# Designing a nanobody against a Bradyrhizobium competence regulator

The target is the regulator of competence-specific genes from Bradyrhizobium, possibly one domain of it.

Target sequence: MNREFLIDLFADFGPVAIRKMFSGYGISADGVNFALALRAGLFFRADEVTIPDFEAEGSKPFQYATRAKTVVVNSYWELPARLFDDSEELSQWARAALAAAQRAKVKKRPKLKKAAKKVAKKPPANKRTIKKAVRRVGKGA

Starting nanobody, numbered sequentially along the chain: QVQLQESGGGLVQAGGSLRLSCAVSGITFSKSALYWYRQAPGKQRELVAIIFIRGVPDYADSAKGRFTISRDNTKNTVYLQMDNLKPEDTAVYYCNARRKSNRYWGQGTQVTVSS

Computed backbone of the complex, before any changes:
């Protein structure tokens, strides 16, 4: 998948920013990463609210092998293949993925409350670019 | 046998409201995503709203702020509350359920909005 294909794919969803990564592309809207275009496929941000829909389609979470183990990234699930031909529904799934990414940001803010029993308060979500840009997309739930 | 049966369509004046219902049988409703589509005369069928398995809704731009999709897993029913109706909302509205790789359609219910 190349940059032009991805822009076209999200045409009904709206404008996306596509950032080249070591292993593919990161895809964001309004500064929020919500999808990964990798050699293994296209993966949308997911969480406990949306994972059942991916499971119902037979999708699986992104995973990759390291020397030591297979790493499963449960925060990113493969987009159902049928949606590549259904830009209207793809747009709705993309908005759901963006919402899942936003929920993950909110969870990190309440994580400041839980961490406050041991650690000083973290800055507001504007530090997401530093802490969670491309690297956190592969790990965040 | 999977069955989807829409109801609640009819004639309404512009600015009015209708509530569509779709009763679903023959599949596990609580594990199905539910959709509303519509087709106006001479137009292609378009997606109006989805409600995901865990109840997250999403809407086409034409429906945002005016329509509300909801589901009741105890009654195996999906709803579309349509408020502030406009003549351009005139269409046959179709319920759709997706379970695994299968997609199931209702017969549709006519909504007519007079100016």
């Amino acid at each position: 998948m190349n940059r032009e294909f991805l822009i076209d794919l999200f045409a009904d969803f709206g404008p996306v920013a596509i950032r080249k990564m070591f292993s593919g592309y990161g895809i964001s809207a309004d500064g929020v990463n919500f999808a990964l275009a990798l050699r293994a496929g296209l993966f949308f941000r997911a969480d406990e609210v949306t994972i059942p829909d991916f499971e119902a389609e037979g999708s699986k979470p992104f995973q990759y092998a390291t020397r030591a183990k297979t790493v499963v990234v449960n925060s990113y699930w493969e987009l159902p293949a049928r949606l590549f031909d259904d830009s209207e529904e793809l747009s709705q799934w993309a908005r759901a993925a963006l919402a899942a990414a936003q929920r993950a940001k909110v969870k990190k803010r309440p994580k400041l409350k839980k961490a406050a029993k041991k650690v000083a308060k973290k800055p507001p979500a504007n530090k997401r670019t530093i802490k969670k840009a491309v690297r956190r997309v592969g790990k965040g739930a | 046998q999977v069955q989807l049966q829409e109801s609640g369509g009819g004639l309404v004046q512009a600015g009015g409201s209708l509530r569509l219902s779709c009763a679903v049988s023959g599949i596990t409703f609580s594990k199905s995503a539910l959709y509303w589509y519509r087709q106006a005369p001479g137009k292609q069928r378009e997606l109006v709203a989805i409600i995901f398995i865990r109840g997250v809704p999403d809407y086409a731009d034409s429906a945002k702020g005016r329509f509300t999709i909801s589901r009741d897993n105890t009654k195996n029913t999906v709803y579309l509350q349509m408020d502030n109706l406009k003549p351009e909302d005139t269409a046959v509205y179709y319920c759709n359920a997706r379970r695994k790789s299968n997609r199931y359609w209702g017969q549709g219910t006519q909504v007519t909005v007079s100016s």

All structures and binding effects described here are predicted by computation, and none is measured.

## CDR2 and CDR3 near the target's Val49 to Glu57

Problem: What does the mutation Ile53→Leu do in the nanobody's CDR2?

Solution: It is predicted to diminish binding sharply. Ile53 rests against the target's Pro52 and Asp53, and its backbone hydrogen-bonds to that aspartate. The mutant cannot be placed reliably on the target. Leucine is the same size but branches farther from the backbone, so shape may matter here.

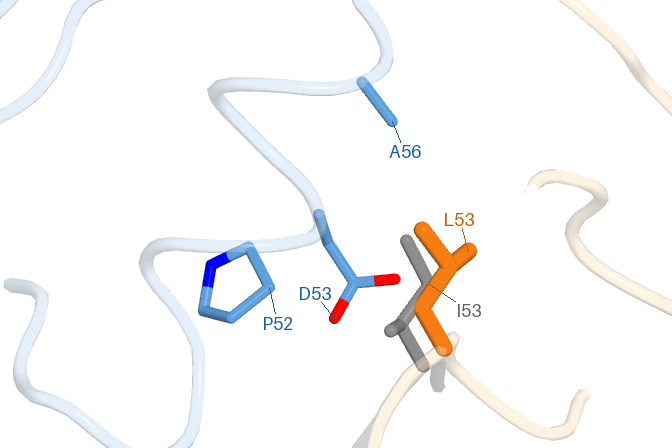
Ile53→Leu beside the target's Pro52, Asp53 and Ala56, with the old side chain gray, the new one orange and target residues blue. Each close-up shows one of several predicted models, with close polar atoms joined by dashes; the discussion ignores those that don't recur across predictions.

Problem: How does Ile53→Met fare at the same position?

Solution: This mutant is predicted to bind far more weakly, and its placement is also uncertain. Methionine is hydrophobic but flexible and unbranched. Isoleucine's branch near the backbone may help hold the loop against the target's Pro52 and Asp53.

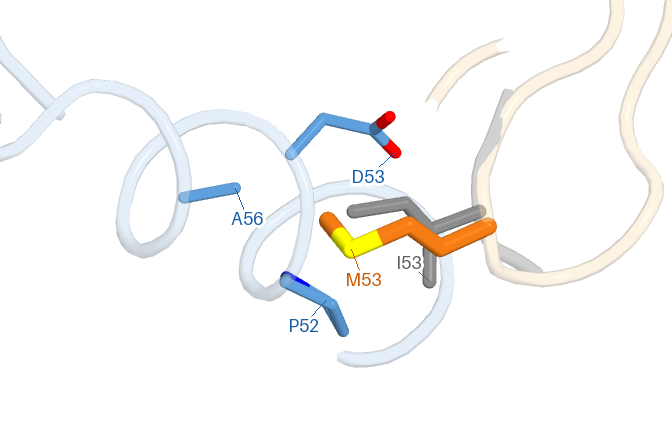
Ile53→Met overlaid on the parent's pose, near the target's Pro52, Asp53 and Ala56.

Problem: What follows from combining Arg54→Lys in CDR2 with Arg98→Gly and Ser101→Arg in CDR3?

Solution: The combination is predicted to boost binding greatly, and it becomes the parent sequence. Lys54 lies against the target's Val49 and Pro52, as arginine did, and residue 101 makes no lasting contact before or after. Gly98 gives up a salt bridge to the target's Glu57, along with close contact with the like-charged Arg82. The nanobody's Arg103 also loses its salt bridge to the target's Glu89. These contacts do not explain the gain, and no single mutation can be credited.

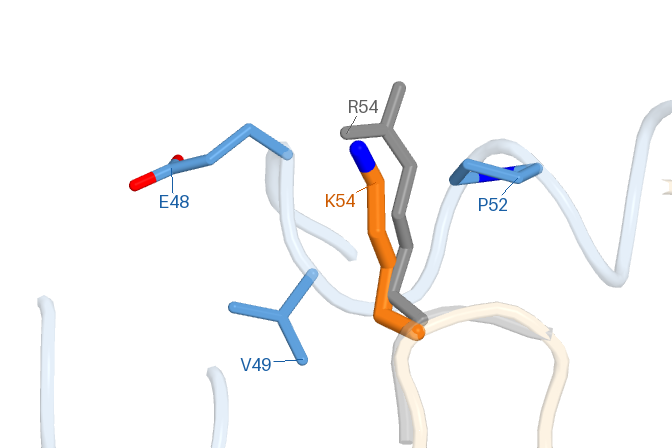
Arg54→Lys with the target's Glu48, Val49 and Pro52.

Problem: What happens when CDR3 receives Gly98→Arg, a reversal, together with Arg99→Tyr?

Solution: The pair is expected to enhance affinity, and this mutant is the new parent sequence. Arg98 again bridges to the target's Glu57 and lies against Arg82. Tyr99 makes no lasting contact, where arginine only grazed the target's Ala56.

Elsewhere, the nanobody's Arg101 settles against Glu57, its Arg103 regains Glu89, and its Tyr59 backbone bonds to the target's Arg95. Hydrogen bonds from its Tyr35 to Arg82 and its Leu47 backbone to the target's Glu88 are lost. The restored salt bridges may help, but predicted binding has now improved both with Arg98's removal and with its return, so its own contribution is unclear.

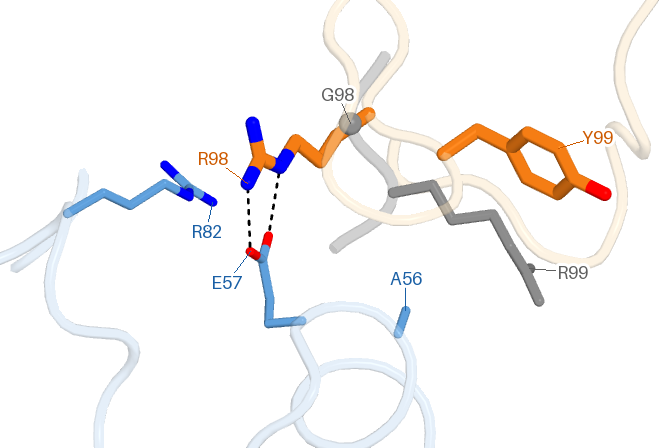
Gly98→Arg and Arg99→Tyr with the target's Ala56, Glu57 and Arg82.

Problem: How does the nanobody respond to Ile53→Tyr plus Arg101→Tyr?

Solution: A large drop in affinity is expected, and no dependable binding arrangement emerges. Bulky rings replace both the isoleucine on the target's Pro52 and Asp53 and the arginine on its Glu57. The earlier sensitivity of position 53 makes it a suspect, though either mutation could be responsible.

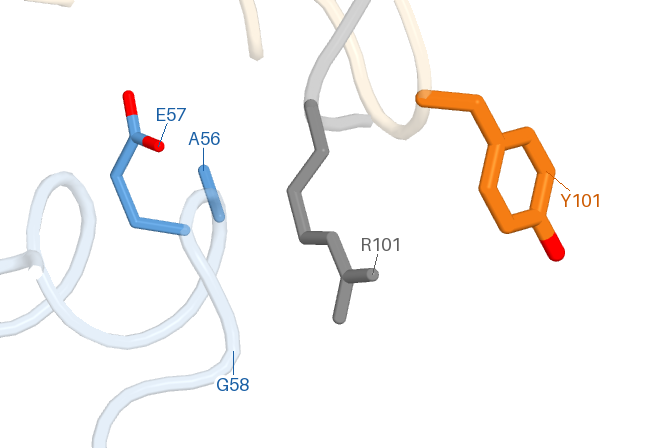
Arg101→Tyr overlaid on the parent's pose, near the target's Ala56, Glu57 and Gly58.

Problem: What is the effect of Lys54→Ser in CDR2?

Solution: The mutant is predicted to bind much more weakly. Lysine touches the target's Val49 and Pro52, while serine reaches only Val49. The nanobody's Leu47 recovers its backbone bond to the target's Glu88, which does not make up the difference. Lysine and arginine both offer a long hydrocarbon stem, probably useful for covering this nonpolar patch, though their charge may also count.

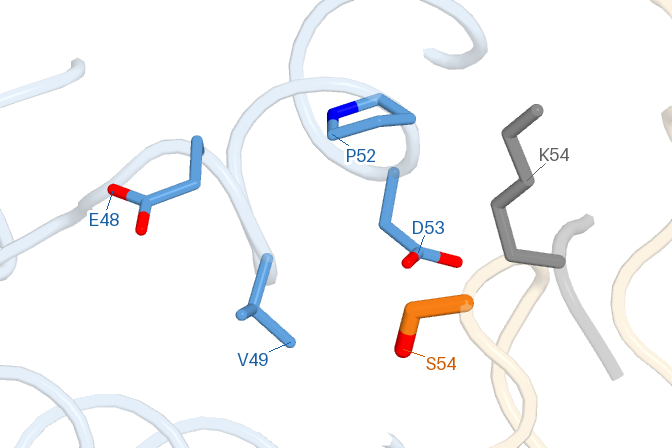
Lys54→Ser with the target's Glu48, Val49, Pro52 and Asp53.

## CDR2 along the helix bearing Gln92 and Trp93

Problem: What comes of Phe52→Leu and Ile53→Met in CDR2, joined by Lys100→Asp in CDR3?

Solution: Together they are predicted to diminish binding greatly, leaving the complex without a trustworthy model. The parent's Phe52 nestles against the target's Asp53, Trp93 and Ala96, while its Lys100 merely brushes Ala56. Ile53→Met was already damaging alone, so this mutant says little about losing the ring or reversing the charge.

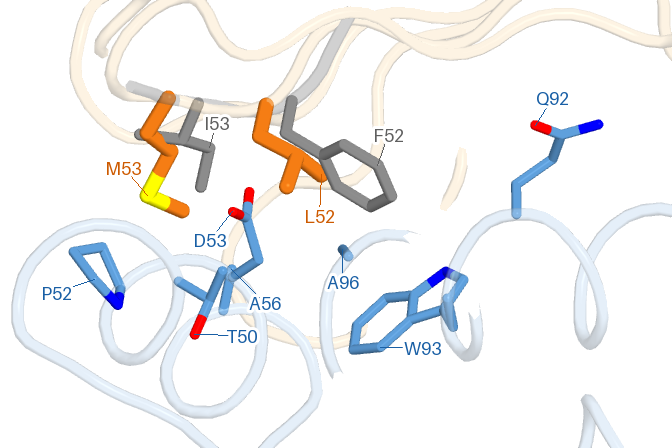
Phe52→Leu and Ile53→Met among target residues including Pro52, Asp53, Trp93 and Ala96.

Problem: How does Phe52→Tyr perform alongside Asp58→Ser, both in CDR2?

Solution: This mutant is expected to reduce affinity severely, and where it would sit is unclear. In the parent, Asp58 touches the target's Gln92 and Arg95, with a backbone hydrogen bond to the former and a salt bridge to the latter. Serine offers less surface and no charge, while tyrosine adds a hydroxyl to the ring lying against the target's Trp93. The two effects cannot be separated.

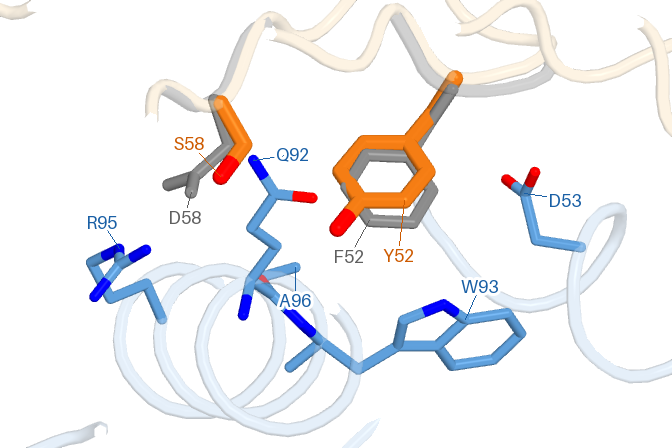
Phe52→Tyr and Asp58→Ser overlaid on the parent's pose, near the target's Asp53, Gln92, Trp93, Arg95 and Ala96.

Problem: And what does Asp58→Thr do by itself?

Solution: It is predicted to boost binding, and it is carried forward into the parent sequence. Thr58 gives up the salt bridge to the target's Arg95, but hydrogen-bonds to Gln92 and fits against both Gln92 and Ala96. The nanobody's Val56 now touches the target's Val49, and the backbones of its Leu47 and Tyr59 bond to the target's Glu88 and Gln92, respectively.

Threonine carries both a hydroxyl and a methyl group, which plausibly suits a polar glutamine beside a nonpolar alanine. A salt bridge at this position is evidently dispensable.

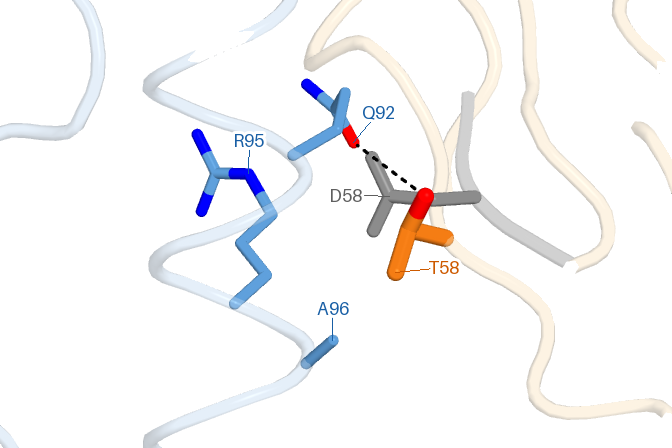
Asp58→Thr with the target's Gln92, Arg95 and Ala96.

Problem: What results from Phe52→Ala and Lys54→Tyr in CDR2, with Arg101→Ile in CDR3?

Solution: The mutant is predicted to bind far more weakly, with no well-defined position on the target. Alanine removes the ring from the target's Trp93, and tyrosine replaces the flexible chain over Val49 and Pro52. Isoleucine cannot supply the side-chain hydrogen bonding available to Arg101, which in this parent bonds to the backbone of the target's Glu57. Any of these could contribute.

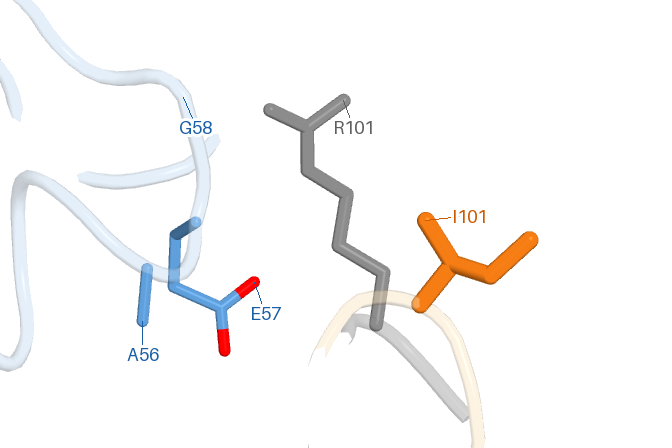
Arg101→Ile overlaid on the parent's pose, near the target's Ala56, Glu57 and Gly58.

## Around the target's Arg82 and Glu89

Problem: What does Tyr35→Leu change in CDR1?

Solution: Predicted binding is about the same, and the parent sequence stays. Tyr35 lies against the target's Glu89 and hydrogen-bonds to it, whereas leucine hardly reaches it. That bond apparently adds little, perhaps because water can satisfy the glutamate equally well.

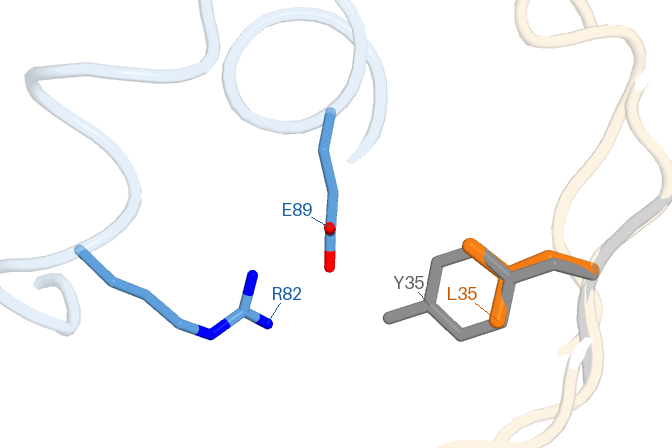
Tyr35→Leu with the target's Arg82 and Glu89.

Problem: How do the CDR3 mutations Arg98→Trp and Arg103→Asn affect the design?

Solution: They are expected to reduce affinity greatly, and the mutant finds no convincing fit. In the parent, Arg98 pairs with the target's Glu57 and Arg103 with its Glu89, although both sit near the target's positive Arg82. An earlier mutant did well without these salt bridges, so their loss is an incomplete explanation. Tryptophan's bulk or the removal of both positive charges may matter.

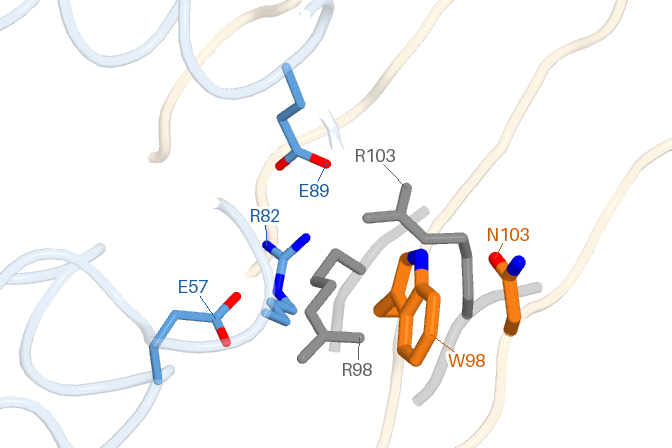
Arg98→Trp and Arg103→Asn overlaid on the parent's pose, near the target's Glu57, Arg82 and Glu89.

## The CDR2 strand facing Gln92

Problem: What does Ile50→Leu do at the start of CDR2?

Solution: It leaves predicted binding essentially unchanged, so the parent keeps isoleucine. Ile50 touches the target's Glu89 and Gln92, while leucine retains only Gln92. Meanwhile, the nanobody's Arg98 gains packing against the target's Glu57. The swap that was costly at position 53 is tolerated here, suggesting a looser requirement for shape.

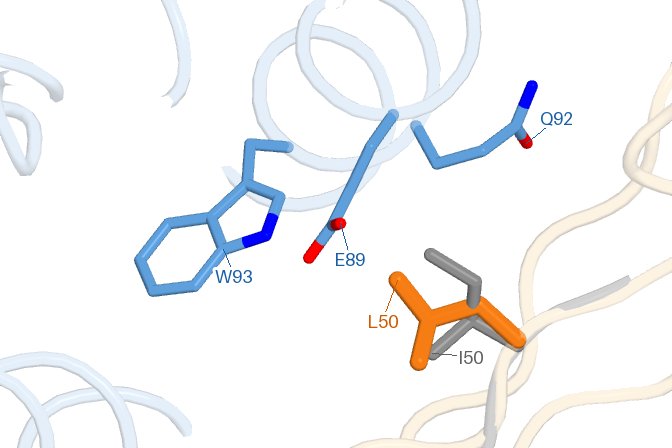
Ile50→Leu with the target's Glu89, Gln92 and Trp93.

Problem: What about Thr58→His in CDR2 with Arg101→Ser, a return to the starting residue in CDR3?

Solution: This pair is predicted to diminish binding steeply, and the modelled complex is unreliable. Histidine may be too large for threonine's place against the target's Gln92 and Ala96. Serine made no lasting contact in the starting design and probably cannot reach the target's Glu57 as arginine does. Neither mutation is tested alone.

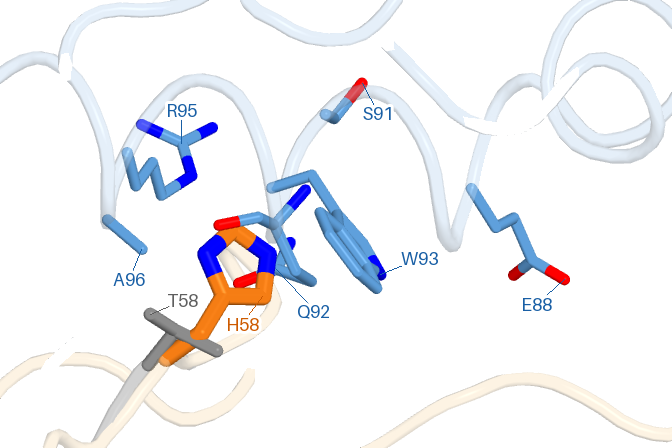
Thr58→His overlaid on the parent's pose, near target residues including Gln92, Trp93, Arg95 and Ala96.

Problem: How does the nanobody fare with Phe52→Lys in CDR2?

Solution: It is predicted to bind much more weakly, with no credible placement on the target. Lysine might seem a good partner for the target's Asp53, but phenylalanine also covers Trp93 and Ala96. A flexible, charged chain is probably a poor substitute for a flat ring on that nonpolar surface. This single mutation shows that position 52 matters in its own right.

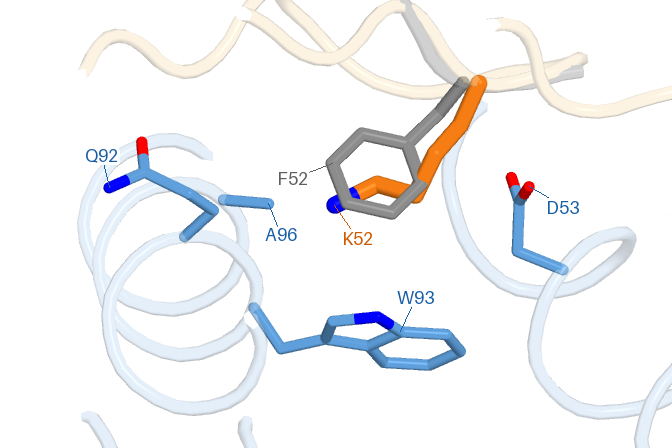
Phe52→Lys overlaid on the parent's pose, near the target's Asp53, Gln92, Trp93 and Ala96.

## What this target wants from a binder

The best design carries Arg54→Lys, Asp58→Thr, Arg99→Tyr and Ser101→Arg relative to the start. It is predicted to bind far more tightly, and its interface is modelled with confidence.

Final sequence: QVQLQESGGGLVQAGGSLRLSCAVSGITFSKSALYWYRQAPGKQRELVAIIFIKGVPTYADSAKGRFTISRDNTKNTVYLQMDNLKPEDTAVYYCNARYKRNRYWGQGTQVTVSS

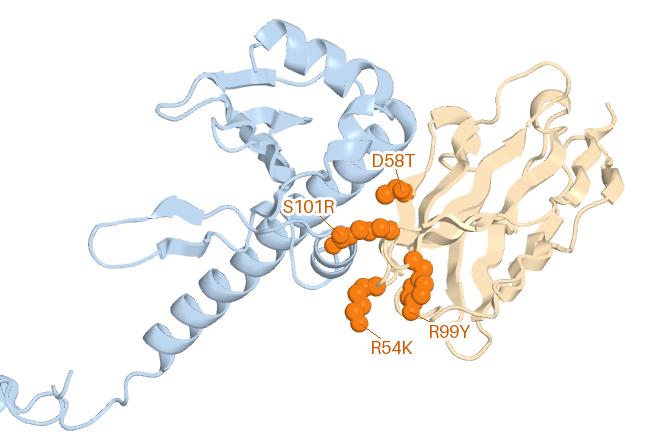
The final complex, with the target pale blue, the nanobody pale orange and side chains that differ from the start as orange spheres.

The predictions favor an interface anchored by CDR2. They prefer phenylalanine at nanobody position 52, against the target's Trp93 and Ala96, and isoleucine at 53, against its Pro52 and Asp53. Position 54 does well with a long side chain such as lysine across the target's Val49 and Pro52. At 58, small, neutral threonine beats aspartate beside the target's Gln92 and Ala96.

In CDR3, the best design directs Arg98 and Arg101 toward the target's Glu57, and Arg103 toward its Glu89, although their individual contributions remain unresolved. Nanobody positions 35 and 50 each tolerate leucine.

The predictions argue against a charged lysine at 52, even conservative replacements at 53, and a short side chain at 54. Large rings at 58, 98 or 101 also call for caution, though they are tested only alongside other mutations.